# Minibinder variants against an EthD domain-containing protein

The site on this bacterial EthD domain-containing protein posed a mixed chemical problem. A binder had to cover the small nonpolar face of a helix while accommodating the polar and charged groups around it, which are costly to remove from water without a new partner. All structures and binding outcomes here were computed, and none was measured.

Target sequence: MFKAIILLKKKEDVTPEQFKDWWINSHSPKAAKLPNIRKLCFNLVENEGEKAFDGVAEQWFDSQEDFENAYASEIGQMVAADSISNVLKRERLFVKEHDII

Starting binder sequence: DLFLQREAVRLMDIIAGLKEEAKREGDFDGVILLNYYYTLIKRFRDQLANGELRDLSREERVEKFVDMVRETVKATRDHLEKVARERARRAQ

Structure prediction before any mutation:
Amino acid sequence: MFKAIILLKKKEDVTPEQFKDWWINSHSPKAAKLPNIRKLCFNLVENEGEKAFDGVAEQWFDSQEDFENAYASEIGQMVAADSISNVLKRERLFVKEHDII
Amino acid sequence: DLFLQREAVRLMDIIAGLKEEAKREGDFDGVILLNYYYTLIKRFRDQLANGELRDLSREERVEKFVDMVRETVKATRDHLEKVARERARRAQ
Repeated sequence: MFKAIILLKKKEDVTPEQFKDWWINSHSPKAAKLPNIRKLCFNLVENEGEKAFDGVAEQWFDSQEDFENAYASEIGQMVAADSISNVLKRERLFVKEHDII
Repeated sequence: DLFLQREAVRLMDIIAGLKEEAKREGDFDGVILLNYYYTLIKRFRDQLANGELRDLSREERVEKFVDMVRETVKATRDHLEKVARERARRAQ
């Protein structure tokens, strides 16, 4: 199992409600179509005050190769481009899960 | 529509040049964005060549191309302005 985390910072002129609407209602259906994705979870950051990121996406694939192939596809390119065009910052983290409980 | 096919190839060449510049500057999001628009325009050009858009009128095919160009230019300009602002801020 391969897991990626995508961190998103909304644009300054975008309200939290506008970010949520785009991310959950417009972007998420696109991201759900990533080839061979096994699980997808979007986390809206609810911290008060100034925050480094507004959204945290979790993506699970069977392998890193499957992740790379998904984002090399036309669908994956469109998903990434949609994020780049709609957010101020985005970062990708490749992680290993360590289930503690 | 050989004219639209030639114009699509010319746009693809421009995008490829911008992508190489983005690579040299370490603008990896720019590379991703430009790859997407390259792929989109290449698909349109291939669809024209294969007759897959024959159900559209000539005017509709032109409009589709113009919309793609407009979207490509807007997305690229907006991204490059964002990159330029970030670099100016870091230089202070």

The 92-residue binder laid its second helix along the target helix spanning E74 to S85, while its third helix reached target V87 and L88. Each mutant was built on, and compared with, the best design up to that point, called the working design. Residues belong to the binder unless labelled as the target's.

## The interface margins and supporting helices

L40->Q replaced a helix 2 leucine that only grazed target E74. Predicted binding fell sharply, and no reliable pose emerged. So slight a contact explained little, but the leucine may have supported the binder's own packing in a way that a polar amide could not.

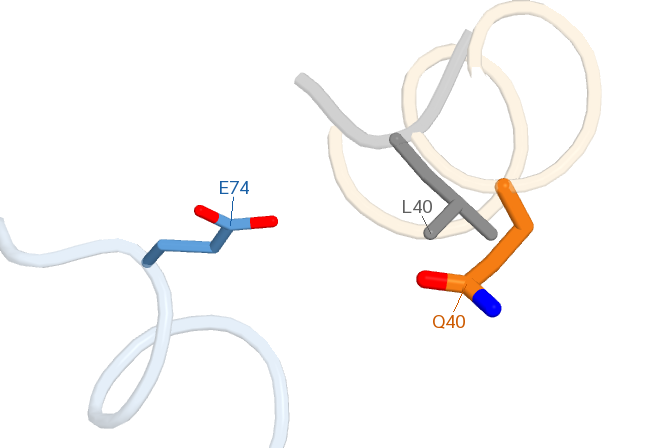
L40->Q near target E74, with the old side chain in gray, the new one in orange and the target residue in blue. Dashes in these pictures mark polar contacts in a single prediction; the discussion ignores those that don't recur across predictions.

A75->E put an acid on helix 3, where alanine had brushed target S85. Carrying it, the binder was predicted to bind far worse than the working design and could not be placed with confidence. A carboxylate may have been poorly accommodated at this margin.

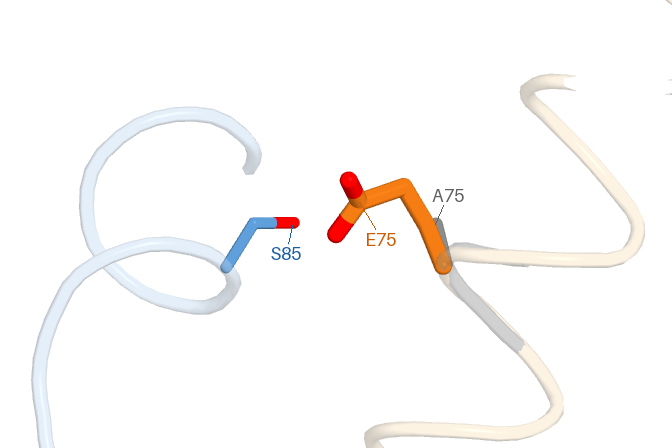
A75->E near target S85, with the mutant laid onto the earlier design's pose.

R77->I changed a helix 3 arginine that had no steady target contact. Modelled engagement was severely impaired, leaving no dependable pose. Interface contacts did not explain this, although a beta-branched isoleucine could have unsettled the helix.

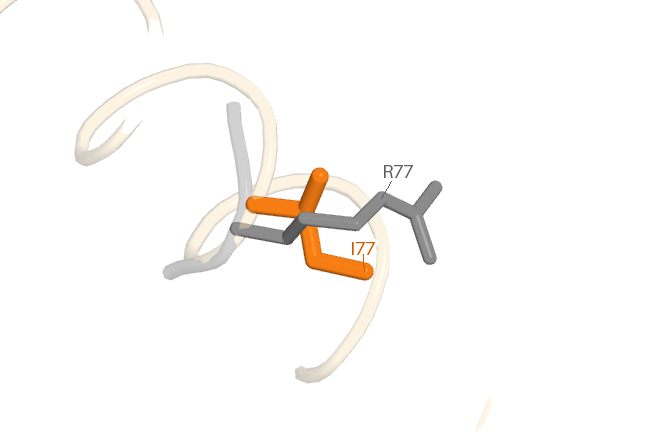
R77->I, with no target residue close enough to be drawn.

K19->M and A75->K came together, the first at a helix 1 position without steady target contact and the second at the alanine grazing target S85. Predicted binding improved, and this mutant became the working design. M19 made no lasting contact and K75 still only skimmed target S85, so the contacts did not explain the gain, and neither mutation could be credited alone.

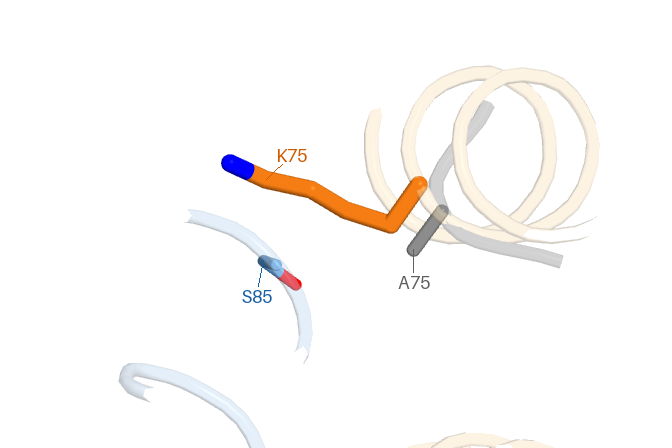
A75->K beside target S85.

L40->F and R89->K altered the leucine brushing target E74 and a helix 3 arginine with no steady target partner. This mutant was a worse predicted binder than the working design. F40 had no stable target contact, while binder K89 formed a salt bridge with target E12 and L33 gained packing against target I84. However, E86 also came close to target E12. Repulsion between those acids, or a poor fit of the phenyl ring, may have outweighed the new contacts.

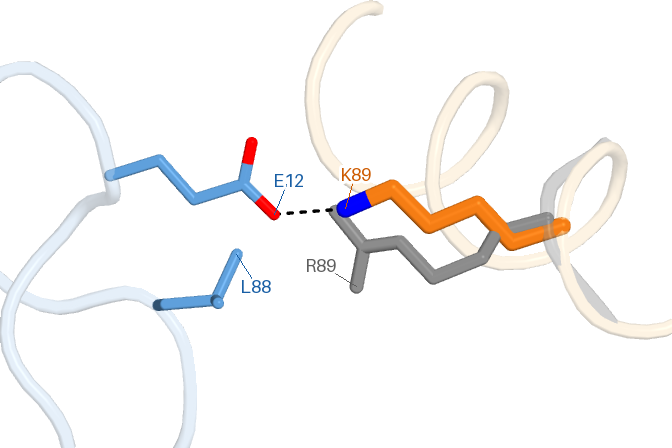
R89->K with target E12 and L88.

K75->L and R89->Y replaced the lysine skimming target S85 and the same unpartnered arginine. The calculation suggested much poorer binding. L75 settled against target S85, but Y89 found no steady contact and T39 lost its hydrogen bond to target Q77. That loss, or the removal of two positive charges, may have mattered, though neither mutation was isolated.

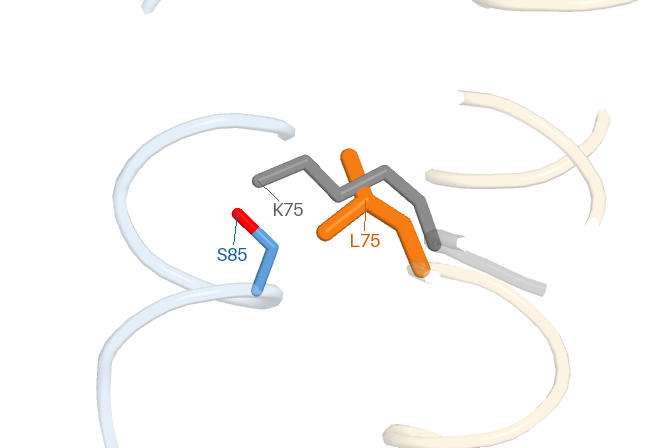
K75->L beside target S85.

## The polar contacts of helix 2

D29->R reversed the charge of an aspartate that lay against target I84 and formed a salt bridge with target R90. Predicted binding dropped steeply, with no trustworthy pose. The likely cause was that an attraction to target R90 had become a repulsion.

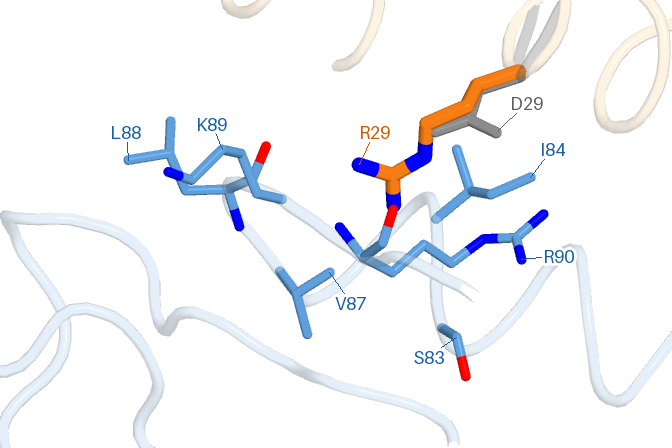
D29->R, laid onto the earlier design's pose, with target residues including I84, K89 and R90.

T39->R replaced a threonine that rested on target E74 and hydrogen-bonded to target Q77. With this mutation, the binder was expected to bind far worse, and no convincing complex was found. Although arginine might have paired with the nearby acid, it was probably too large for this close-fitting position.

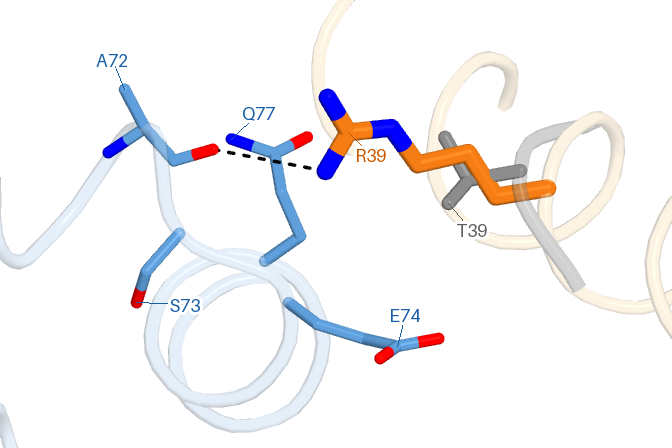
T39->R with target A72, S73, E74 and Q77.

R43->K changed the arginine that formed a salt bridge with target E74. Modelled engagement was roughly preserved, and the working design kept R43. Lysine made the same bridge, and L33 picked up contact with target I84. Either long, positively charged side chain apparently served.

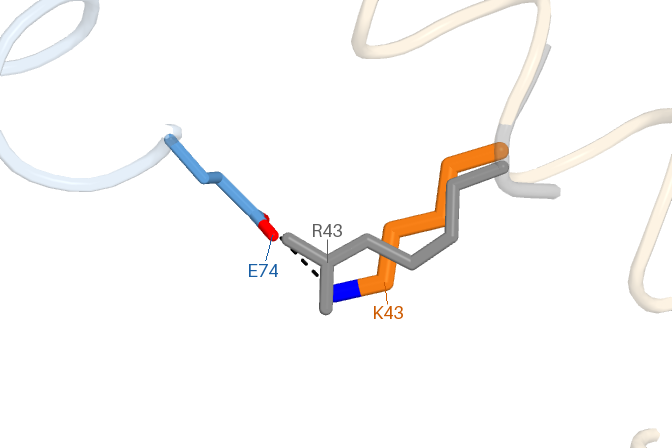
R43->K with target E74.

R43->H put an imidazole in place of that same partner of target E74. Predicted binding deteriorated relative to the working design. H43 held no steady target contact, probably because histidine is shorter and mostly uncharged near neutral pH. Together with the lysine result, this pointed to a need for reach and charge.

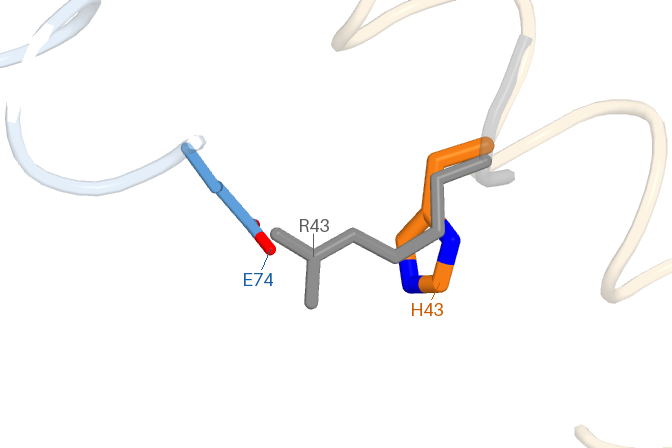
R43->H with target E74.

## The face along the target helix

N35->R lengthened a helix 2 side chain that had only lightly touched target Q77. The mutant was a better predicted binder and became the working design. R35 packed against target Q77 without forming a salt bridge to the target, suggesting that its long side chain helped by covering surface that asparagine could scarcely reach.

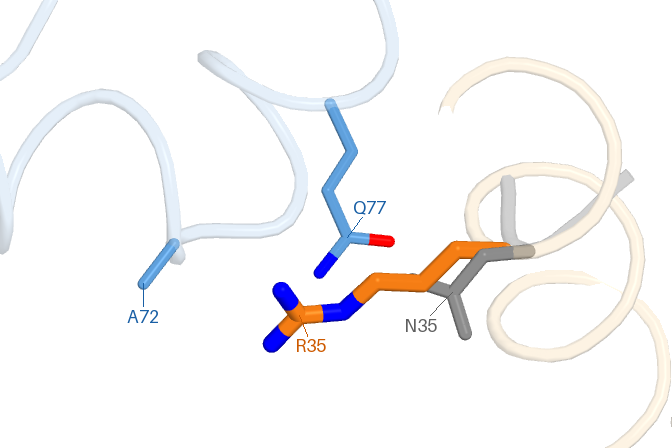
N35->R with target A72 and Q77.

R35->L and K82->H replaced the arginine lying on target Q77 and a helix 3 lysine that packed against target L88 and hydrogen-bonded to the backbone of target I84 and V87. The prediction indicated much poorer binding, with no reliable pose. Histidine probably could not reproduce lysine's bonds to the carbonyls near the end of the target helix, but the mutation at position 35 may also have contributed.

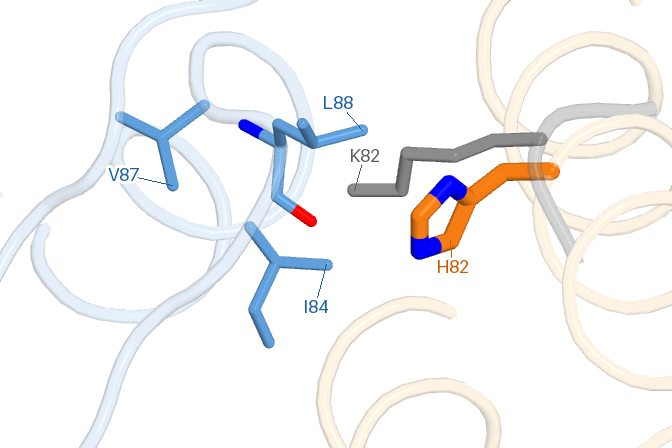
K82->H with target I84, V87 and L88.

T39->V and L40->Y changed the threonine contacting target E74 and Q77 and the leucine grazing target E74. Predicted binding moved sharply downward, and the binder's placement was uncertain. Valine resembles threonine in shape but lacks its hydroxyl, while tyrosine adds bulk and polarity. Either change could have been responsible.

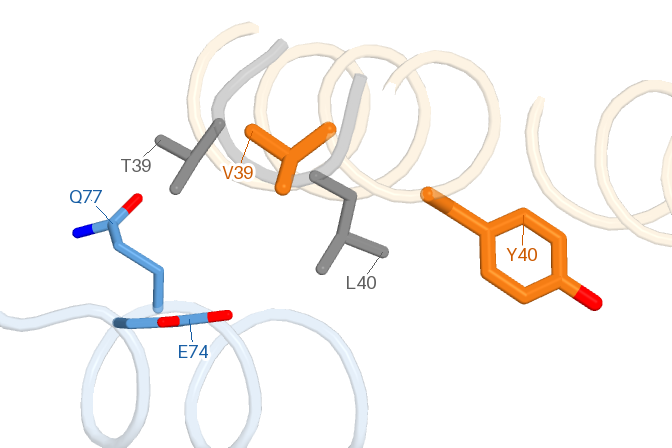
T39->V and L40->Y with target E74 and Q77.

I32->E put an acid in place of a helix 2 isoleucine that rested on target I84. Carrying it, the binder was predicted to bind better, and the mutation joined the working design. E32 kept that contact, added target A80 and formed salt bridges with target R90 and R92, while L33 also met target I84. Glutamate probably suited this boundary because its methylenes could cover nonpolar surface while its carboxylate reached the strand's arginines.

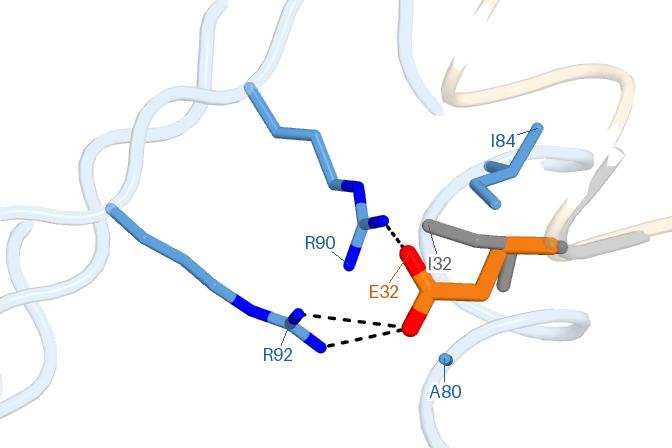
I32->E with target A80, I84, R90 and R92.

Y36->V shortened the helix 2 tyrosine that spanned target Q77, M78 and A81. Computed engagement was greatly impaired. Valine still touched target Q77 and A81 but no longer reached target M78. R35 also lost its contact with target Q77, and T39 lost both its packing and its hydrogen bond. The ring therefore seemed to help seat its neighbours as well as cover the target helix.

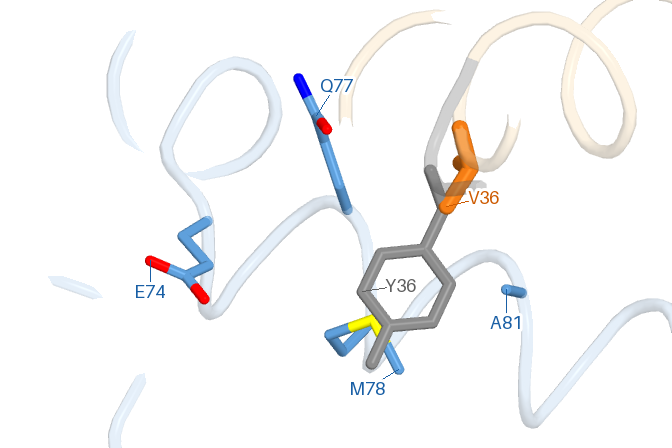
Y36->V with target E74, Q77, M78 and A81.

## The binder loop and the edge facing the target strand

D55->K reversed a charge in a loop with no steady target contact. Predicted binding held about level, and the mutation was not carried forward. K55 found no lasting target partner either, which likely explained why the charge mattered so little.

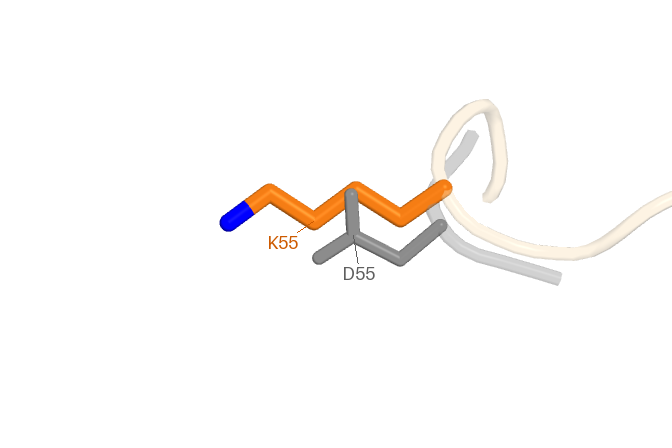
D55->K, with no target residue near enough to be drawn.

E86->Y replaced a helix 3 glutamate that leaned on target L88. The mutant was modelled as about as good a binder as the working design, which kept E86. Y86 only grazed target K89, suggesting that the original contact had contributed little.

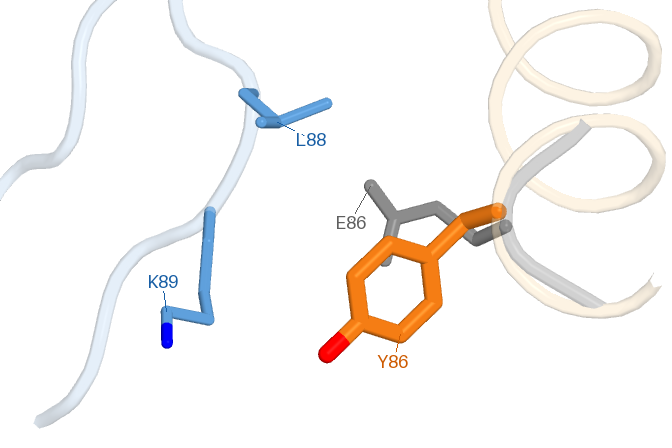
E86->Y with target L88 and K89.

D29->Q neutralised the aspartate that packed against target I84 and R90 and formed a salt bridge with the latter. The calculation suggested poorer binding, so D29 stayed. Q29 still touched target I84 and hydrogen-bonded to the backbone of target R90, but the salt bridge was gone and E32 lost contact with target A80. The penalty was milder than for arginine, consistent with a preference for negative over neutral, and neutral over positive.

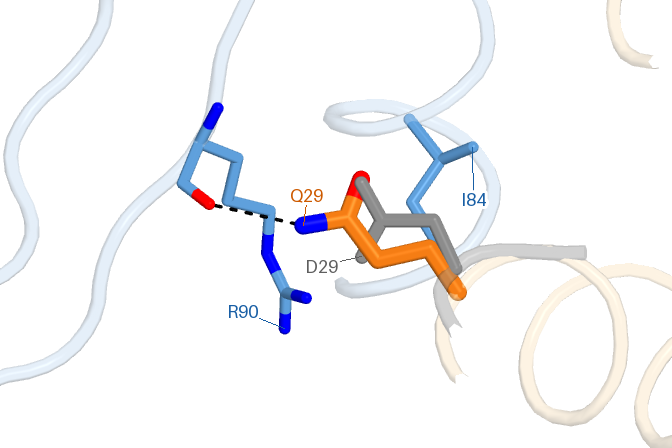
D29->Q with target I84 and R90.

## The interface as a whole

The best design overall carried K19->M, I32->E, N35->R and A75->K. It was predicted to bind far better than the start, and its interface was modelled with confidence.

Final binder sequence: DLFLQREAVRLMDIIAGLMEEAKREGDFDGVELLRYYYTLIKRFRDQLANGELRDLSREERVEKFVDMVRETVKKTRDHLEKVARERARRAQ

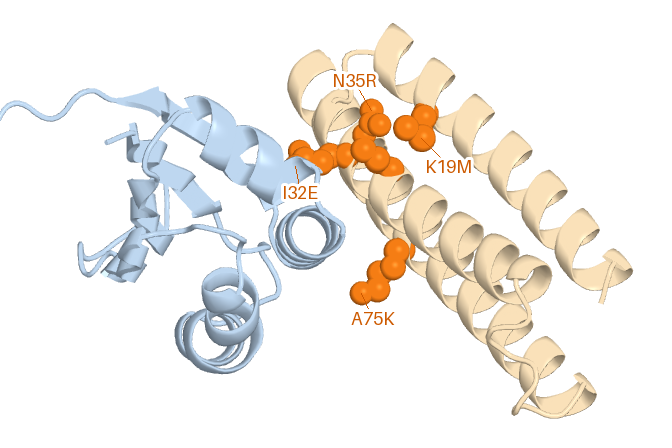
The final complex, with the target in pale blue, the binder in pale orange and side chains that differ from the start as orange spheres.

The predictions favored a helix 2 that matched the target's chemistry along its length. At one end, acids at positions 29 and 32 covered target I84 and paired with target R90, with E32 also reaching target R92. In the middle, nonpolar L33 and a large aromatic at 36 lay on the target helix, while a long side chain at 35 and a small hydrogen-bonding one at 39 engaged target Q77. At the other end, arginine or lysine at 43 paired with target E74. On helix 3, the favored design kept K82 bonded to the target backbone and R89 paired with target E12, although neither was mutated alone.

The predictions also favored keeping L40, R77 and the M19 and K75 pair despite their sparse target contacts, whereas positions 55 and 86 tolerated the mutations tried. They argued against removing or reversing the charge at 29, shrinking the ring at 36, crowding position 39, placing a short, weakly charged residue at 43, or putting an acid at 75.